# Minibinder against a putative long-chain-fatty-acid–CoA ligase from Pasteurellaceae

The target is a putative long-chain-fatty-acid–CoA ligase, possibly only one domain of it. Enzymes of this family activate fatty acids by joining them to coenzyme A.

Target sequence: MKIKNRVNMNLDLHFVHRIQQQTKTRTNMTALRYKEHGLWRDISWKNFQEQLNQFSRALLAHNIDVQDKIAIFAHNMERWTIADIAILQIRAITVPIYATNTAQQAEFILNHADVKILFVGDQEQYDQALEIAHHCPRLQKIVAMKSTIQLQQDPLSYSWESFIKTGSNAQQDELTQRLNQKQL

The site combined greasy and positively charged surface. A helix offered F15, R18 and Q22, followed by R26, M29 and T30 in a loop. The strand A31–K35 ran through the middle, with W40, W45 and F48 close by. K2, I3 and K4 formed one edge, and N76, E78 and T81 another.

The binder was a 64-residue minibinder, built mostly of strands.

Starting design: MDDRNPTVTVTEDDDGAVVTHFEFPDGSELLILWYPDDGDFAMATAVDPAGHVPIRPVRVERAR

The two are predicted to dock like this:
Amino acid sequence: MKIKNRVNMNLDLHFVHRIQQQTKTRTNMTALRYKEHGLWRDISWKNFQEQLNQFSRALLAHNIDVQDKIAIFAHNMERWTIADIAILQIRAITVPIYATNTAQQAEFILNHADVKILFVGDQEQYDQALEIAHHCPRLQKIVAMKSTIQLQQDPLSYSWESFIKTGSNAQQDELTQRLNQKQL
Amino acid sequence: MDDRNPTVTVTEDDDGAVVTHFEFPDGSELLILWYPDDGDFAMATAVDPAGHVPIRPVRVERAR
Repeated sequence: MKIKNRVNMNLDLHFVHRIQQQTKTRTNMTALRYKEHGLWRDISWKNFQEQLNQFSRALLAHNIDVQDKIAIFAHNMERWTIADIAILQIRAITVPIYATNTAQQAEFILNHADVKILFVGDQEQYDQALEIAHHCPRLQKIVAMKSTIQLQQDPLSYSWESFIKTGSNAQQDELTQRLNQKQL
Repeated sequence: MDDRNPTVTVTEDDDGAVVTHFEFPDGSELLILWYPDDGDFAMATAVDPAGHVPIRPVRVERAR
């Protein structure tokens, strides 16, 4: 087998549709493997699509419209890719902020792009997000991407799990409509 | 500097998925899970030595 790979910094809608197609045809078959605590674990197409859809529904519960901006301030990690695909599924836009950017650089990006939700990858990014949050009037939520992040008692702060729980089947019809929009 | 070739393992599961696993000298890994009947689409998982793990759709090409 010869493998020709292109690393694409941004996912496109073609891959969103391919994932949906795979879930229909290979529902209970393995989609991918990931390494957790030194062990490779399988994720089925059904479970992978369900994680993406749970995230997309949570985003919709926070009134995220087509073309709205959602930032990820983190090193690359598994949840970065899940969030990025879930954002694209609802036709919103991912704004990457490099984990090495300063708090001031992150503040500039958040305000320039009118970011509504900020995902943070580690404690350092969370602490910086809290530092700048009162200068970002469009920012509605800060979501921690790891359970190791110690949240302050702050109205903007959510854990990954508490964010996902804000969504439900009430958003499923709108998710289905967003998923069926064609790429321009 | 370690410029040796990666260790490559290829296995096939009961569902016909071909799993190609690269293990690089620096401790990084790449695992590609591909169903040949799907043509050029597969899912890849990378693991870097710092533990950062992107999952990416990839394109694959069947050998002649």

In the starting model, binder F41 and M43 covered the greasy centre, Y35 and D38 faced the R26 loop, and E29 and E61 paired with target lysines. All structures and outcomes here were computed, not measured in the laboratory, so whether any of these designs binds is unknown. Each step was compared with the parent, the best design up to that point.

## Step 1: Y35L

Y35L was predicted to be severely damaging, so the parent stayed. Y35 sat in a binder loop, where it packed against the target's R26 and M29 and its side chain hydrogen-bonded to the T30 backbone. With leucine, the model no longer settled on a binding pose. Leucine is greasy but has neither an aromatic ring nor a polar group, which probably left this mixed surface poorly served.

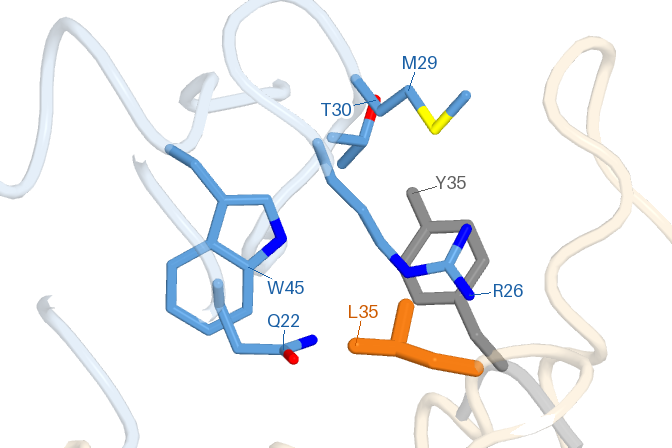
Close-up of Y35L, with the old side chain in gray, the new one in orange and the target's Q22, R26, M29, T30 and W45 in blue. Only one of the repeated predictions is pictured each time, with dashes for its possible hydrogen bonds; the discussion ignores those that don't recur across predictions.

## Step 2: H52N and E61R

Together, H52N and E61R were predicted to be tolerated, with no real change; the parent was kept. Both positions lay on the binder's last strand. H52 had packed on the target's H75 and N76, and N52 made only faint contact there. E61 had formed a salt bridge with K4, whereas R61 placed like charges side by side. That should cost something, but small gains elsewhere, including a hydrogen bond from binder R56 to target N76, may have offset it.

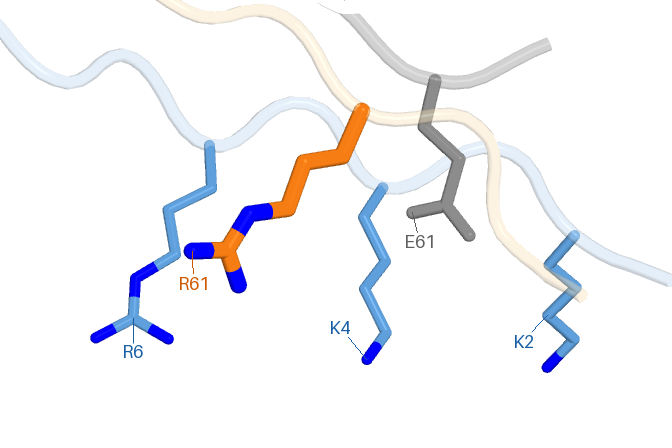
Close-up of E61R beside the target's K2, K4 and R6.

## Step 3: D37N

D37N was predicted to be tolerated, and the parent did not change. D37 sat in the loop next to D38 and only grazed the target's R26; N37 had no lasting contact. The swap removed a negative charge near an arginine, but the original contact was so slight that little was probably at stake.

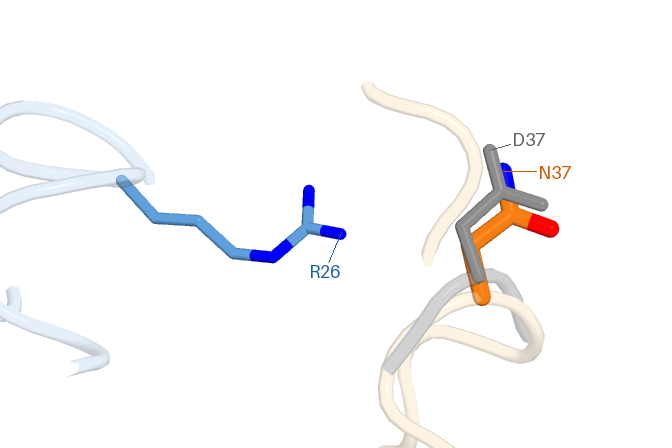
Close-up of D37N near the target's R26.

## Step 4: E12R and T20F

The pair E12R and T20F was predicted to be advantageous and became the new parent. Residue 12, on the first strand, touched nothing on the target before or after. On the second strand, T20 had only brushed the target's I3, while F20 packed on M1. A larger, greasier side chain offers more surface to a methionine, which may account for part of the gain. The swaps were not tested apart, so the credit remains shared.

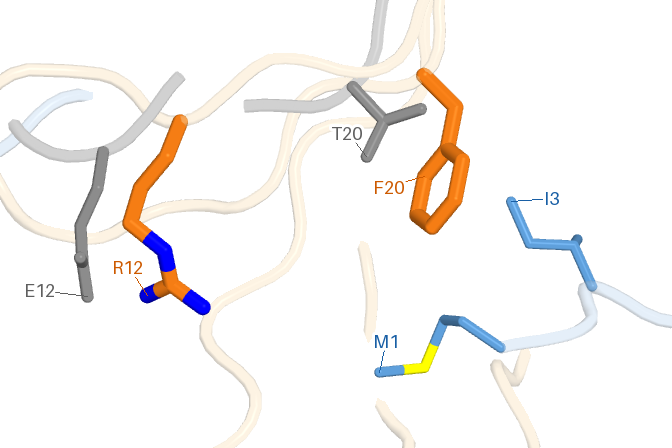
Close-up of T20F and E12R, with the target's M1 and I3.

## Step 5: M43I

M43I brought a predicted loss, and the parent stayed. M43 sat mid-strand over the greasy centre, against the target's A31, L32, W45 and F48. I43 kept L32 and W45 and picked up F15, but lost A31 and F48. Isoleucine is just as greasy but shorter, so it probably filled this broad patch less completely.

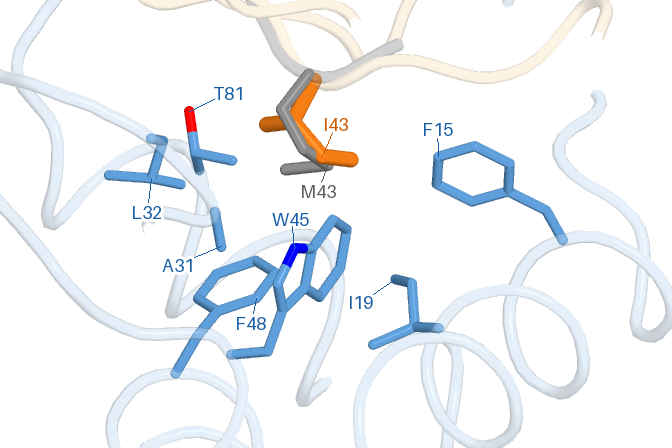
Close-up of M43I among the target's F15, I19, A31, L32, W45, F48 and T81.

## Step 6: F22I and T45D

F22I and T45D, made together, were predicted to be severely damaging; the parent was retained. F22 had barely met the target's I3. T45 had packed on L32 while its side chain hydrogen-bonded to the R33 backbone. The model found no reliable pose for the double variant, so there were no new contacts to compare. One possible reason is that aspartate brought a charge up against greasy L32, but the pair was never separated.

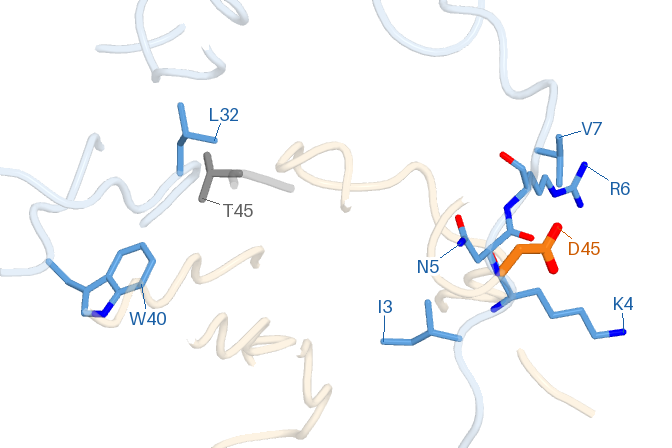
Close-up of T45D, with the target's I3, K4, N5, R6, V7, L32 and W40.

## Step 7: P54Q

P54Q gave a large predicted gain and became the new parent. P54, on the last strand, had packed on the target's W80; Q54 packed on N76 instead, a polar side chain against a polar one. The whole binder also shifted. E29 now packed on and hydrogen-bonded to W40, while the salt bridge between binder D13 and target R33 was lost. As the only swap, P54Q earned the credit, but its own new contact seems too small to explain the size of the gain.

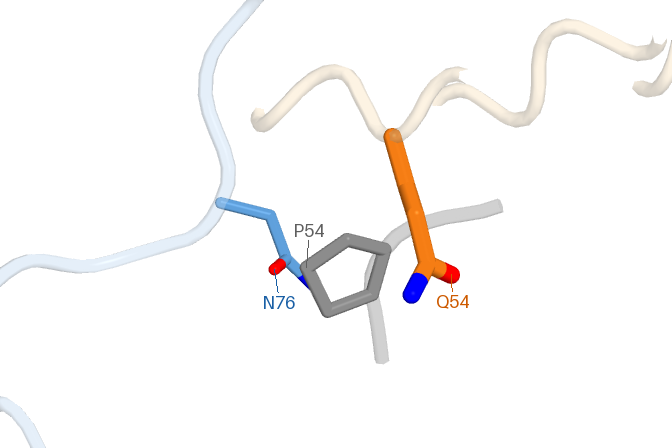
Close-up of P54Q, with the old binder laid onto the new pose, beside the target's N76.

## Step 8: Y35Q and F41L

Y35Q combined with F41L was predicted to be damaging, and the parent stayed. Q35 kept its packing on the target's R26 but lost M29 and the hydrogen bond to the T30 backbone. L41 still packed on F15, R18 and W45, losing only Q22. Glutamine is polar but lacks tyrosine's aromatic surface, so position 35 was the likelier source of the loss, though this step alone could not prove it.

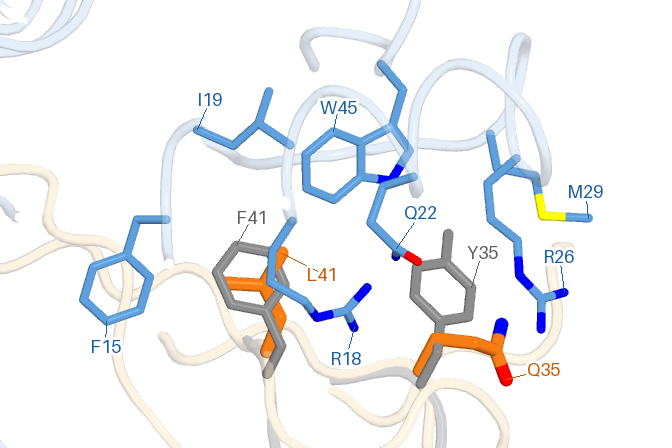
Close-up of F41L and Y35Q, with the target's F15, R18, I19, Q22, R26, M29 and W45.

## Step 9: D15L and I55K

D15L with I55K was predicted to be severely damaging, leaving the parent in place. L15 still packed on the target's M29. K55 kept its backbone hydrogen bond to T81, packed on L32, Y34 and E78, and even gained a salt bridge with E78. E29, however, lost its contacts with W40. The listed contacts do not explain so large a loss; placing a charge beside greasy L32 may have contributed.

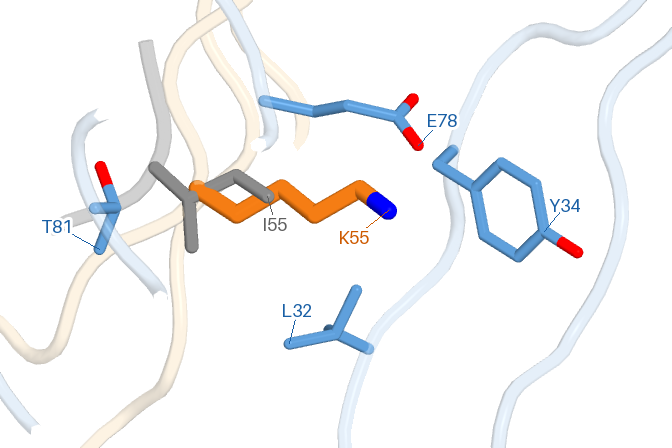
Close-up of I55K, with the target's L32, Y34, E78 and T81.

## Step 10: F41L and A63R

F41L, this time with A63R, was predicted to be advantageous, and the pair went into the new parent. L41 packed on the target's F15, R18, I19 and W45, trading Q22 for I19. That suits leucine, which is greasy throughout. R63, in the tail, sat near K2, a like charge that offered no obvious benefit. Elsewhere, D40 gained a hydrogen bond to H14 and Y35 moved from M29 to W45. The two swaps were not separated.

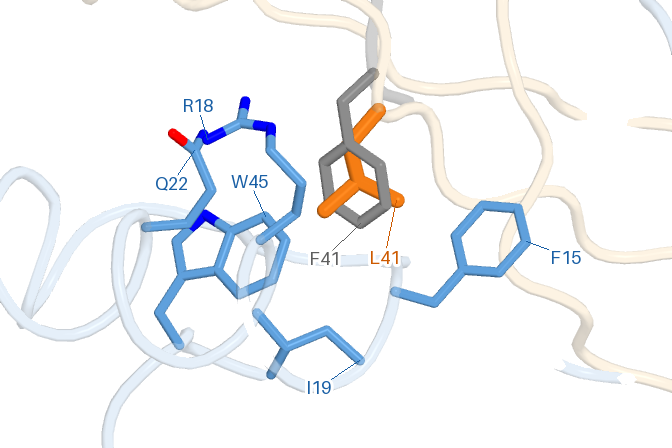
Close-up of F41L, with the target's F15, R18, I19, Q22 and W45.

## Step 11: R4D and E61R

R4D and E61R together were predicted to be tolerated, and the parent was unchanged. Residue 4 had no lasting target contact in either form. E61 again gave up its salt bridge with the target's K4, and R61 only grazed K2 and K4. As in step 2, losing this charge pair came at no clear predicted cost, perhaps because it sat at the edge of the interface.

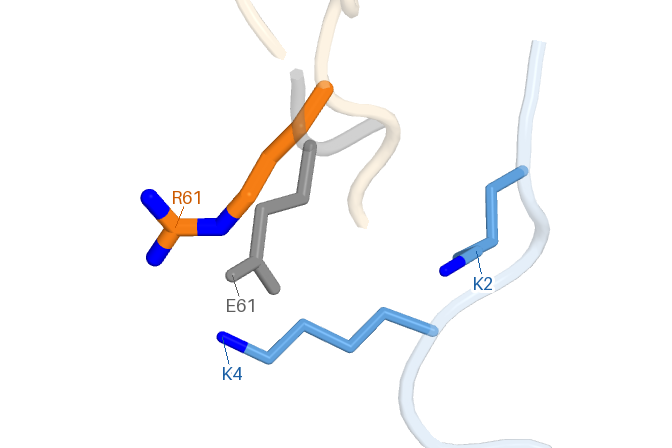
Close-up of E61R beside the target's K2 and K4.

## Step 12: P6V and T45S

P6V and T45S made no real predicted difference as a pair, so the parent stayed. Residue 6 did not touch the target. S45 kept the side-chain hydrogen bond to the R33 backbone but lost T45's packing on R33, Y34 and W40. Serine is smaller yet still polar and uncharged, and keeping that bond may have been enough.

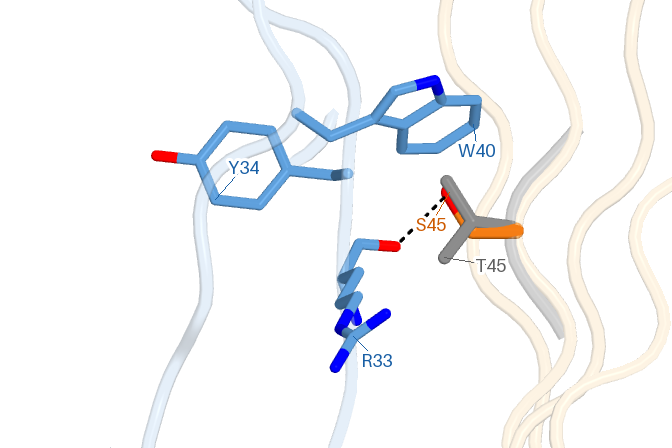
Close-up of T45S, with the target's R33, Y34 and W40.

## Step 13: D15N

D15N was predicted to be tolerated, and the parent was kept. N15 preserved both of D15's contacts: the backbone hydrogen bond to the target's R26 and the packing on M29. The two side chains are nearly the same size, so the negative charge itself appeared to matter little here.

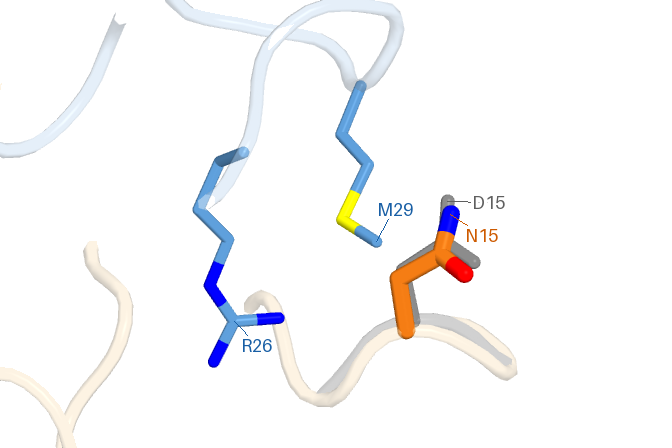
Close-up of D15N, with the target's R26 and M29.

## Step 14: D15Q and D38N

D15Q and D38N together were predicted to be damaging; the parent stayed. Q15 gave up the backbone hydrogen bond to the target's R26 and gained a side-chain one to the T30 backbone. N38 kept its hydrogen bonds to R18 and Q22 but lost the salt bridge with R26. Removing a negative charge that faced an arginine is a plausible cause, although D15Q may have shared in it.

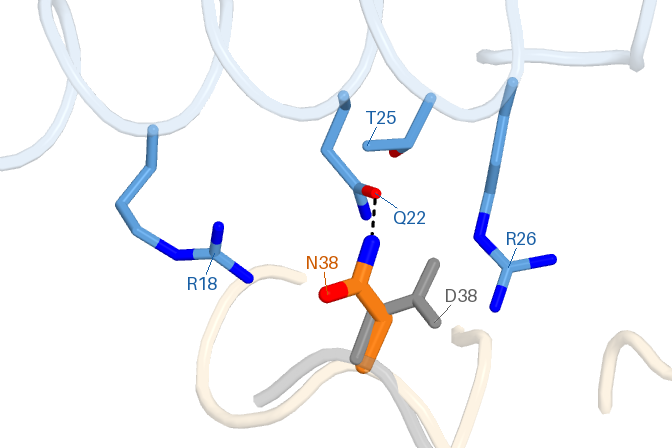
Close-up of D38N, with the target's R18, Q22, T25 and R26.

## Step 15: F20L and D40E

The pair F20L and D40E carried a predicted loss, so the parent stood. L20 no longer reached the target's M1. E40 lost both the salt bridge with R18 and the contacts with H14. Glutamate has the same charge as aspartate but is longer, so size rather than charge probably upset position 40. How much each swap cost is unknown.

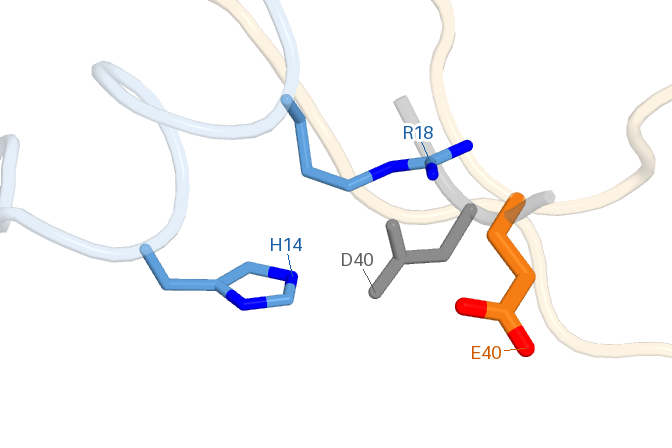
Close-up of D40E, with the target's H14 and R18.

## The best design

The overall best was the parent set in step 10, carrying E12R, T20F, F41L, P54Q and A63R. It was predicted to be far better than the starting design, with a confident modelled interface.

Final design: MDDRNPTVTVTRDDDGAVVFHFEFPDGSELLILWYPDDGDLAMATAVDPAGHVQIRPVRVERRR

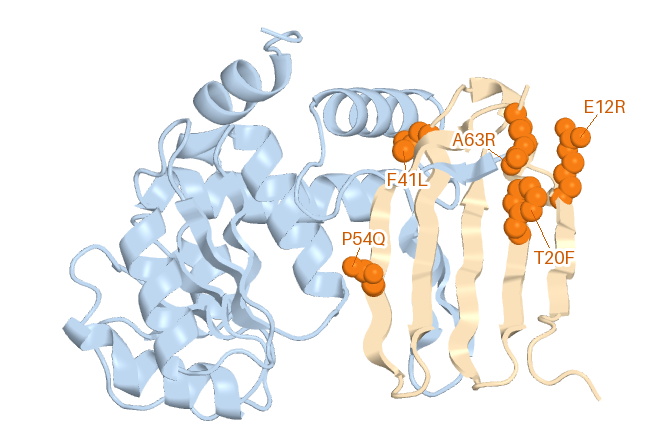
The whole final complex, with the target in pale blue, the binder in pale orange and the side chains that differ from the start as orange spheres.

## What this target wants from a binder

The predictions favor a greasy centre ringed by well-placed polar and acidic groups. At position 43, a long, flexible methionine was preferred to isoleucine over L32, W45 and F48. Leucine at 41 suited the patch around F15, I19 and W45, although it appeared in one losing pair as well as the winning one. At 20, phenylalanine against M1 looked useful, but it was never tested alone.

Position 35 called for a side chain both aromatic and polar: tyrosine outdid leucine clearly, and glutamine in a paired swap. Aspartates at 38 and 40 faced R26 and R18, and the predictions favored keeping them, with the caveat that both were tested only in pairs. Glutamine at 54, near N76, had the clearest support of any change.

Position 45 accepted threonine or serine, both small, polar and uncharged. Aspartate there, and lysine at 55, are best avoided, though each was tested alongside another swap. The edge was more forgiving: the charge on 61 could be reversed, and 15 and 37 accepted asparagine, with little predicted effect. Design effort is therefore better spent on the centre and the arginine-facing loop than on adding charge pairs at the rim.